A binder to this site on 3-oxoacyl-[acyl-carrier-protein] reductase faced a mixed chemical problem. A strand offered backbone groups for hydrogen bonding, while the neighbouring helices and loops presented nonpolar side chains interspersed with charged ones. Covering such a surface means displacing water from the greasy parts without leaving polar groups buried and unpaired. All structures and effects on binding described here were predicted by computation, and none was measured.

Target sequence: MTDEQFKAMYDVHCEAPFRLIRAAAPLMRDAGKREMRERGAATPRSIINVSSTSGIHGNAGQVNYAMAKMGVVGMTKTVAKEWGAFGVRCNAIAYGMIATRLIGDKSSGESITVGGKKIALGIPGQSSPRESPALMLTPLRRPGEVSEAAGAMLMLACDHSSYVTGHTLEVTGGFGI

Starting minibinder, 63 residues: SNIKDGKMKIIVSVDKDGEIVNVMAFPGYSDEELEELRKANQKKLDELPYVKQKVKVIEVDVN

Computed backbone of the complex, before any changes:
Amino acid sequence: MTDEQFKAMYDVHCEAPFRLIRAAAPLMRDAGKREMRERGAATPRSIINVSSTSGIHGNAGQVNYAMAKMGVVGMTKTVAKEWGAFGVRCNAIAYGMIATRLIGDKSSGESITVGGKKIALGIPGQSSPRESPALMLTPLRRPGEVSEAAGAMLMLACDHSSYVTGHTLEVTGGFGI
Amino acid sequence: SNIKDGKMKIIVSVDKDGEIVNVMAFPGYSDEELEELRKANQKKLDELPYVKQKVKVIEVDVN
């Protein structure tokens, strides 16, 4: 592991999400603060960062990545504490083994519309073949589907999880408990 | 509720492989306001020498 590889990992996984959150403060923290002052209630808003089970549980050969992804957890809790009074929730999500269709197949069941076109969601996570030995340690005994991974992320984004903040949700089928 | 007619607008950042890195839900803003934020976020990411992420405004179906 070179110093440059370490810096690249930190920039991608820690600095980038920090900058996104900072740039969003006018439309999230500051807007919510103004709404609380003027109307006594803030429009609910949500931030979801992407962490990793490699950080939470450790994974051999991934020291840089695991370090950076745990930094996301600390940032998530801190933003939740600081912006919660202004109606902003901040959570992180960590995916386990998600069945990928990037090689040979497209994601099915989940799409987003961008500029009038449907685009399959790219869900971060550990790609897993159907027969991975790690599935024997997964209580649900299968990899998660892309639609299940997207559903968990959208649940954290929407008001159905309005009392959930500062949390890192593991979407793993129970692996690592 | 930040869901309207089974849809929700979000700002996402995606990496060079198209995988989502960050999601923010911004109910109550116009498409123009969200595009201005998208541009501002993209500028801040472009300042980082190792970051190759794209910031997008996306409407997602939650049904």
């Amino acid at each position: 592991m070179t110093d440059e590889q370490f810096k690249a990992m930190y920039d991608v996984h820690c600095e980038a999400p920090f900058r996104l959150i900072r740039a969003a403060a006018p439309l999230m923290r500051d807007a919510g603060k103004r709404e609380m002052r003027e109307r006594g209630a803030a429009t609910p808003r949500s931030i979801i960062n992407v962490s990793s089970t490699s950080g939470i549980h450790g994974n051999a050969g991934q020291v840089n990545y695991a370090m950076a992804k745990m930094g996301v957890v600390g940032m998530t809790k801190t933003v939740a504490k600081e912006w919660g009074a202004f109606g902003v929730r901040c959570n992180a999500i960590a995916y386990g083994m998600i069945a990928t269709r990037l090689i040979g197949d497209k994601s099915s069941g989940e799409s987003i519309t961008v500029g009038g076109k449907k685009i399959a969601l790219g869900i971060p996570g550990q790609s897993s073949p159907r027969e991975s030995p790690a599935l024997m340690l997964t209580p649900l005994r299968r990899p998660g589907e892309v639609s299940e991974a997207a559903g968990a992320m959208l649940m954290l984004a929407c008001d159905h999880s309005s009392y959930v903040t500062g949390h890192t949700l593991e979407v793993t089928g129970g692996f690592g408990i | 509720s930040n869901i309207k007619d089974g849809k929700m607008k979000i700002i996402v950042s995606v990496d060079k492989d198209g995988e989502i890195v960050n999601v923010m839900a911004f109910p109550g803003y116009s498409d123009e306001e969200l595009e201005e934020l998208r541009k501002a976020n993209q500028k801040k990411l472009d300042e980082l020498p190792y970051v190759k992420q794209k910031v997008k405004v996306i409407e997602v179906d939650v049904n």

Each mutant was made from the best design up to that point, called the incumbent.

## Val21Ala/Leu48Ile/Val51Tyr

Binder Leu48 rested on target Glu15, Ala16 and Arg19, and binder Val51 on target Asp11, Val12 and Ala16. Binder Val21 only grazed target Asn49 and Val50. By the model, the mutant was far less likely to bind. It could not be placed reliably, so its contacts were unknown. A bulky tyrosine may have crowded the target helix, but no replacement was tested alone.

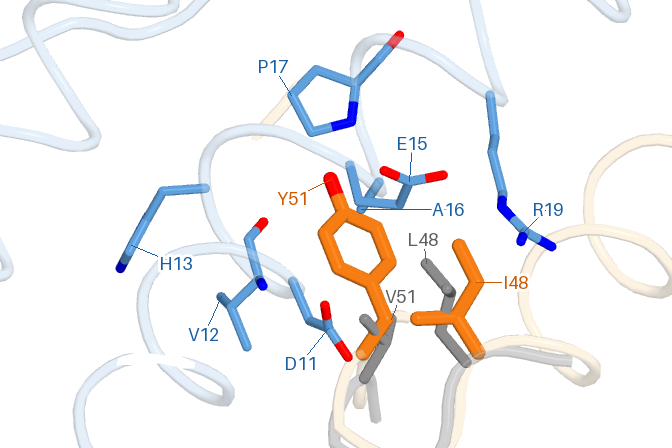
Val51Tyr and Leu48Ile are overlaid on the earlier pose near target Asp11, Val12, Glu15, Ala16 and Arg19, with old side chains gray, new ones orange and target residues blue. Each close-up shows one of several predicted models, with close polar atoms joined by dashes; the text counts only contacts that most of the models share.

## Ile3Glu

Ile3, in the binder's N-terminal loop, lay against target Cys158. Glutamate left the modelled likelihood of binding about the same, and the starting design was kept. The new side chain merely brushed target Asp159, suggesting that the original nonpolar contact contributed little.

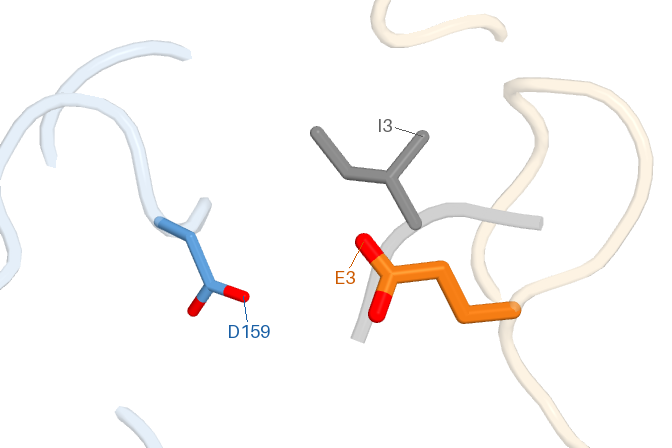
Ile3Glu is shown beside target Asp159, with the old binder superimposed on the new pose.

## Asn22Thr/Met24Asp/Pro27Arg

In the binder's second strand, Asn22 touched target Leu20 and hydrogen-bonded to target Asn49 and the Ile48 backbone. Binder Met24 sat among target Leu20, Ile21, Ala24, Met28 and Ile47, while binder Pro27 met target Thr43. The model judged this mutant much less likely to bind and found no dependable pose. Burying aspartate in a hydrophobic pocket was a plausible cause, although the other replacements could have contributed.

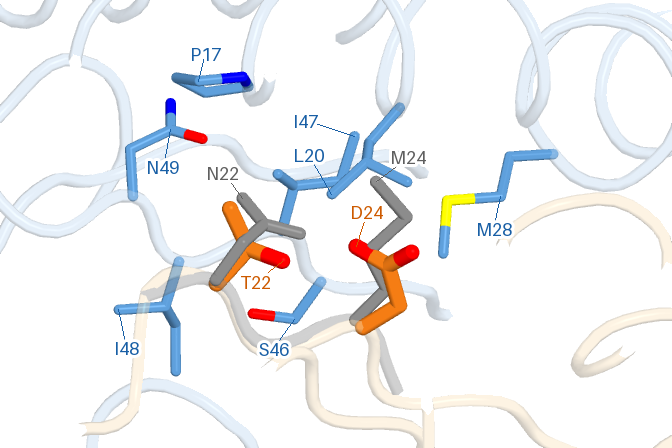
Met24Asp and Asn22Thr are shown with target Leu20, Met28, Ile47, Ile48 and Asn49.

## Tyr50Lys

The binder loop residue Tyr50 hydrogen-bonded to target Glu4 and lay along target Glu4, Lys7, Ala8 and Asp11. With lysine there, predicted binding became far less likely. No trustworthy pose emerged. Despite the nearby acids, a flexible cation apparently could not substitute for a broad ring tipped with a hydroxyl.

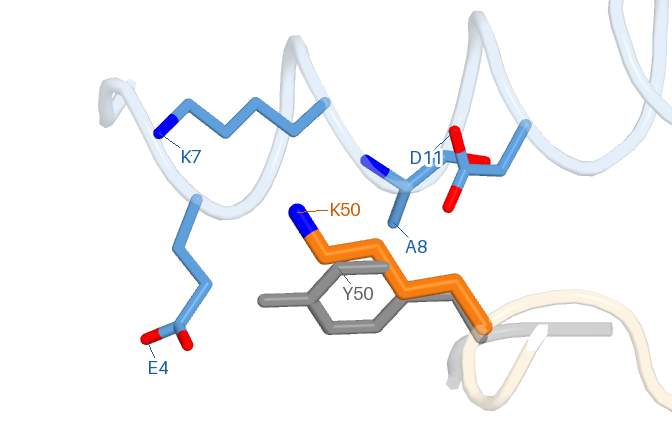
Tyr50Lys is overlaid on the earlier pose beside target Glu4, Lys7, Ala8 and Asp11.

## Glu19Thr/Pro27Ala/Glu33Gln

Binder loop residues Glu19 and Pro27 contacted target Pro124 and Thr43, respectively, and Glu33 in the binder helix scarcely reached target Leu27. This mutant was more likely to bind, by the model, and became the incumbent.

In a shifted pose, binder Thr19 met target Gly122 as well as Pro124, and the backbone of binder Ala27 hydrogen-bonded to target Arg45. Binder Gln33 remained peripheral, while binder Asn2 and Phe26 lost some packing. The loops flanking the second strand may have seated better, though the gain could not be assigned to one replacement.

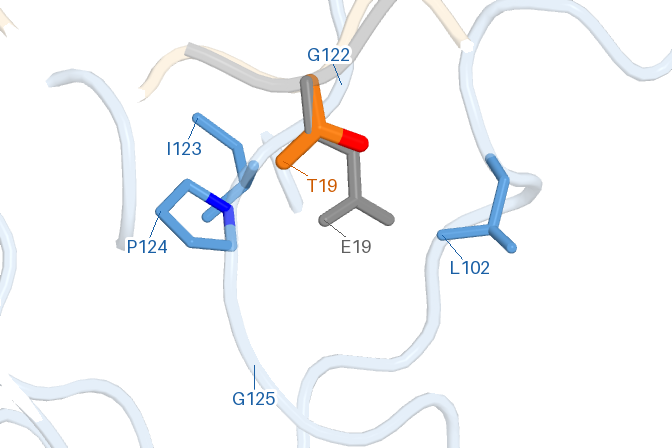
Glu19Thr is shown against target Gly122, Ile123, Pro124 and Gly125.

## Ile20Gln/Val23Ile/Met24Val

Binder Ile20 nestled against target Leu121 and Met153 and paired its backbone with target Gly122. Binder Val23 paired with target Ile48 and also touched target Met153, while binder Met24 occupied its hydrophobic pocket. The computed chance of binding fell steeply. The pose moved, leaving all three new residues with only glancing contacts and without those backbone bonds. Side-chain fit probably helped to hold the strand in place.

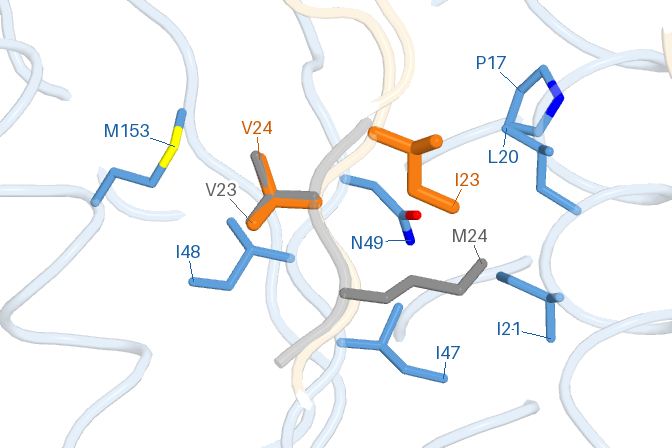
Val23Ile and Met24Val are shown with target Leu20, Ile21, Ile47, Ile48 and Met153.

## Gly18Leu/Leu37Phe/Val60Met

Binder Gly18 formed a backbone hydrogen bond with target Gly122. Leu37 in the binder helix covered target Ala24 and Leu27, and Val60 in the binder's third strand grazed target Leu154. The mutant came out far less likely to bind in the model.

Yet the backbone bond survived, binder Phe37 added target Ala23, and binder Met60 reached target Val114 and Ile119. These contacts did not explain the loss. Strain from replacing a loop glycine was one possibility.

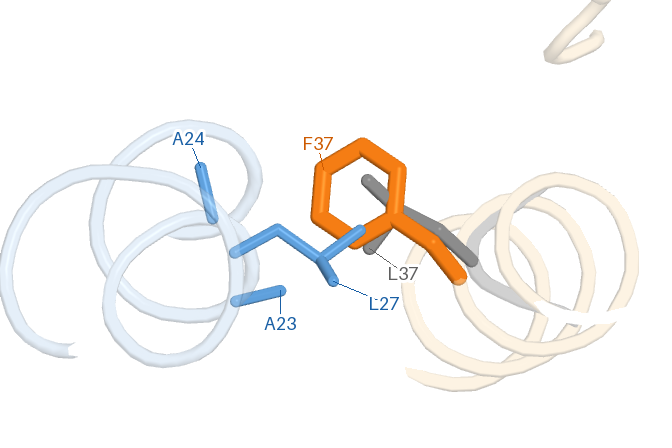
Leu37Phe is shown beside target Ala23, Ala24 and Leu27.

## Asp61Tyr

Asp61, in the binder's third strand, made only marginal contact with target Leu154. Tyrosine made the design less likely to bind, according to the model. The ring found no stable partner, and the pose shifted. Binder Tyr29 gained a hydrogen bond to target Arg45, but binder Lys44 approached target Arg22, a meeting of like charges that may have been unfavorable.

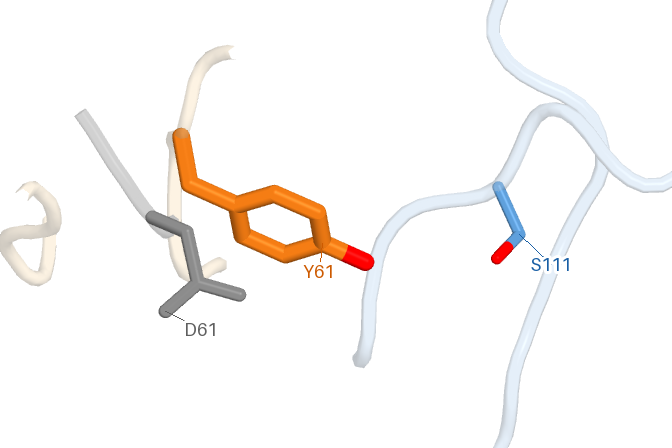
Asp61Tyr is shown with target Ser111, the old binder superimposed on the new pose.

## Gln53Leu

The binder loop residue Gln53 lightly touched target Val12 and Ala16. The model rated the leucine mutant less likely to bind. Leucine only skimmed target Ala16, although the shifted pose gave binder Val21 contact with target Pro17 and a backbone bond to target Val50. The contacts offered no clear explanation, but a poorly buried leucine would have had little to add.

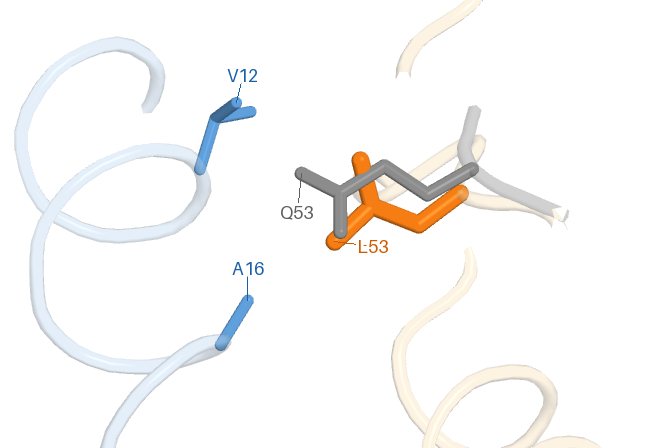
Gln53Leu is shown near target Val12 and Ala16.

## Ala25Asn

Ala25, in the binder's second strand, paired its backbone with target Ser46 and touched target Ala157. Asparagine raised the predicted likelihood of binding and was carried forward.

The strand pairing persisted, and the new side chain hydrogen-bonded to the backbone of target Ala157. As the pose adjusted, binder Phe26 settled on target Ala24 and binder Val60 on target Leu154. The short amide probably helped by satisfying a backbone group that a methyl could not.

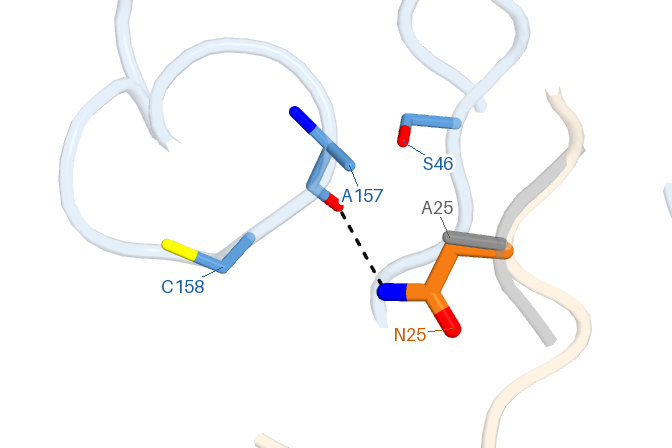
Ala25Asn is shown with target Ser46, Ala157 and Cys158.

## Ile20Lys/Phe26Trp/Ile58Thr

Binder Ile20 engaged target Leu121, Gly122 and Met153, and binder Phe26 lay over target Ala24, Leu27 and Met28. Ile58, in the binder's third strand, met target Ile112, Val114 and Leu121. Together the replacements made binding less likely in the model.

The binder adopted a different pose, with its Lys20 forming a salt bridge to target Asp159 and its Trp26 reaching target Ile48, Val50, Tyr95 and Met153. Binder Thr58 had no lasting contact. Loss of the nonpolar isoleucines, the larger ring, or both may have disfavored the original arrangement.

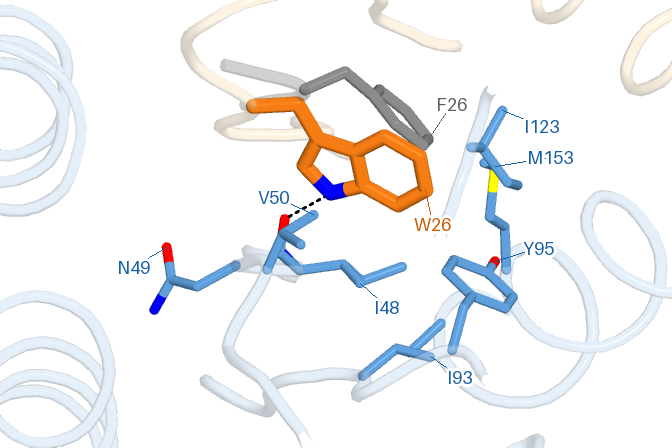
Phe26Trp is shown among target Ile48, Val50, Tyr95 and Met153, with the old binder superimposed on the new pose.

## Tyr29Met

Tyr29, in the loop before the binder helix, pressed against target Leu27 and Arg45 and hydrogen-bonded to the backbone of that leucine. This single replacement left the design far less likely to bind, by the model. Methionine kept the packing against target Leu27 but lost the hydrogen bond and the arginine contact. Gains elsewhere did not compensate, suggesting that the ring, its hydroxyl or both mattered.

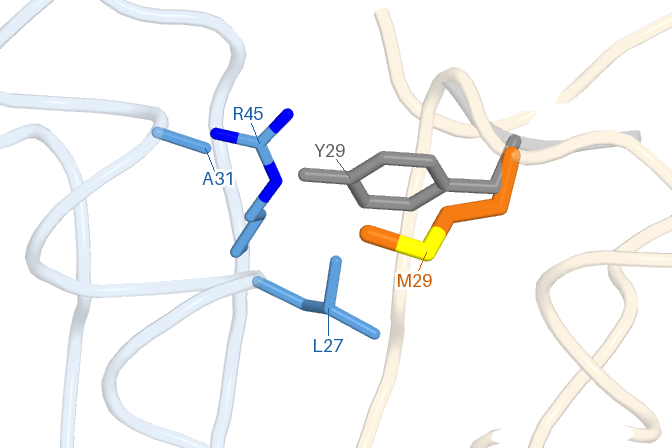
Tyr29Met is shown with target Leu27, Ala31 and Arg45.

## Ile20Ala/Glu47Gln/Ile58Pro

Binder Ile20 and Ile58 both lay on the nonpolar patch around target Leu121, while Glu47 in the binder helix formed a salt bridge with target Arg19. Binding was predicted to be much less likely for this mutant.

In a shifted pose, binder Ala20 kept the backbone bond to target Gly122 but lost target Leu121 and Met153. Binder Gln47 had no steady partner, and binder Pro58 touched target Val114 and Ile119. Reduced burial, the missing salt bridge and proline within a strand were all plausible costs.

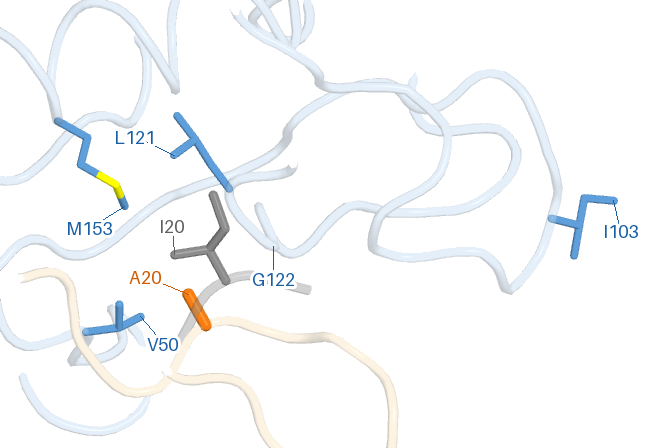
Ile20Ala is shown near target Leu121, Gly122 and Met153.

## Phe26Leu/Asn41Met

The binder loop residue Phe26 covered target Ala24, Leu27 and Met28, and Asn41 in the binder helix abutted target Leu20. The model found the double mutant more likely to bind, so it replaced the incumbent.

Binder Leu26 retained target Leu27 and Met28, while binder Met41 spanned target Leu20 and Ala24. Binder Lys44 gained packing against target Arg19, although binder Asn22 and Met24 each gave up some contact. Methionine plausibly suited this greasy face better than an amide, but neither replacement was isolated.

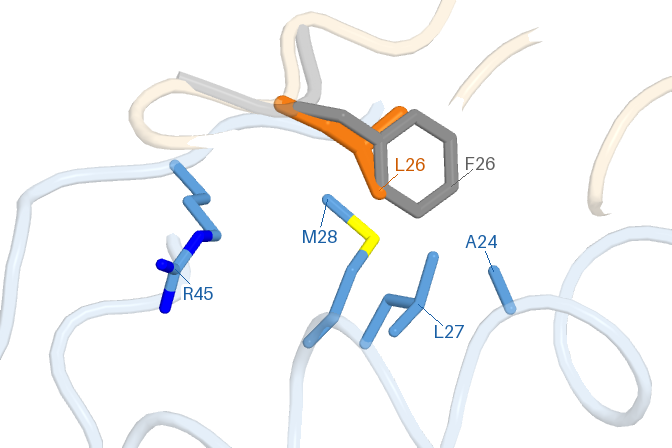
Phe26Leu is shown with target Ala24, Leu27, Met28 and Arg45.

## Thr19Glu/Asn25Leu/Met41Leu

Binder Thr19 lay along target Gly122, Ile123 and Pro124, binder Asn25 bonded to the target backbone at Ser46 and Ala157, and binder Met41 covered target Leu20 and Ala24. The modelled likelihood of binding dropped sharply.

Binder Glu19 reached only target Pro124, binder Leu25 lost the hydrogen bond to target Ala157, and binder Leu41 exchanged target Ala24 for Ala23. Losing the asparagine's bond probably contributed, given its earlier benefit, although the three effects could not be separated.

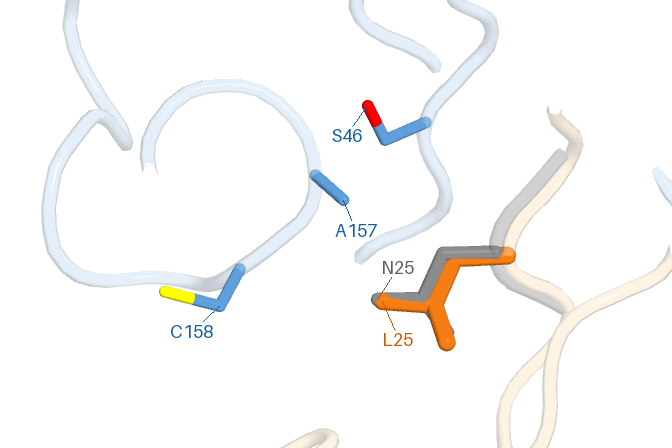
Asn25Leu is shown beside target Ser46, Ala157 and Cys158.

## Leu26Ile

Binder Leu26 contacted target Leu27 and Met28. With its isomer in place, the design was about as likely to bind in the model, and the incumbent stayed. Isoleucine kept only target Met28, suggesting some tolerance of aliphatic shape here.

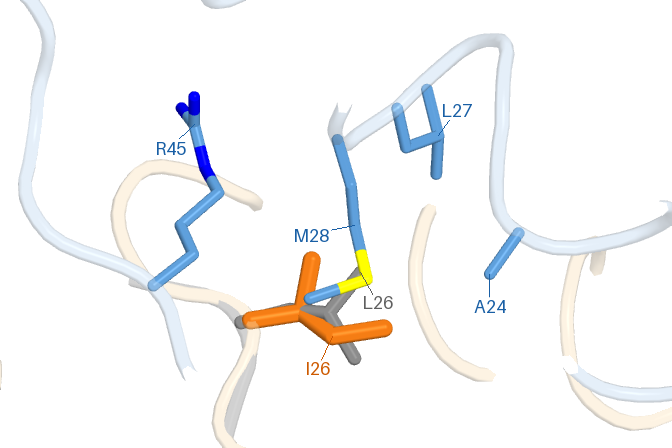
Leu26Ile is shown with target Ala24, Leu27, Met28 and Arg45.

## The final design and the site's preferences

The best design carried Glu19Thr/Ala25Asn/Phe26Leu/Pro27Ala/Glu33Gln/Asn41Met. By the model it was far more likely to bind than the starting design, and its interface was predicted with confidence.

Final sequence: SNIKDGKMKIIVSVDKDGTIVNVMNLAGYSDEQLEELRKAMQKKLDELPYVKQKVKVIEVDVN

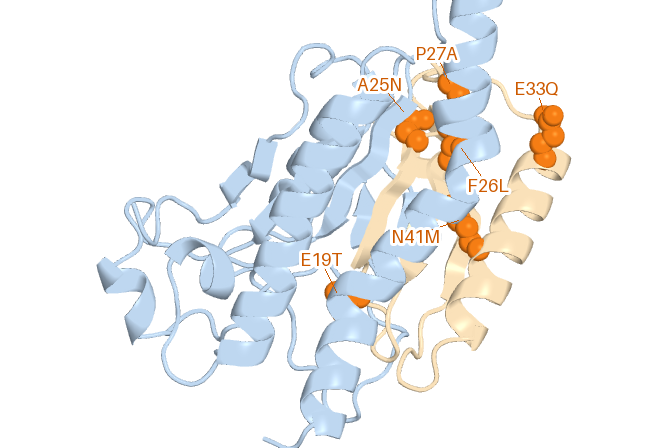
The final complex is shown with the target pale blue, the binder pale orange and side chains that differ from the start as orange spheres.

The predictions favored a binder whose backbone paired with the target strand through positions 23 and 25, and with target Gly122 through positions 18 and 20. Nonpolar binder side chains surrounded this pairing: Ile20, Val23, Met24, Met41, and leucine or isoleucine at position 26. Farther along the target helix, binder Leu48 and Val51 supplied packing and binder Glu47 countered target Arg19. Most of these preferences, like that for binder Thr19, rested on combined replacements.

The clearest evidence favored binder Asn25, Tyr29 and Tyr50, each joining close packing with a side-chain hydrogen bond. The predictions disfavored exchanging those tyrosines for the flexible side chains tried, and adding hydrophobic groups at the peripheral binder positions 53 and 61. They also went against every mutant that made binder Ile20 or Met24 smaller or polar.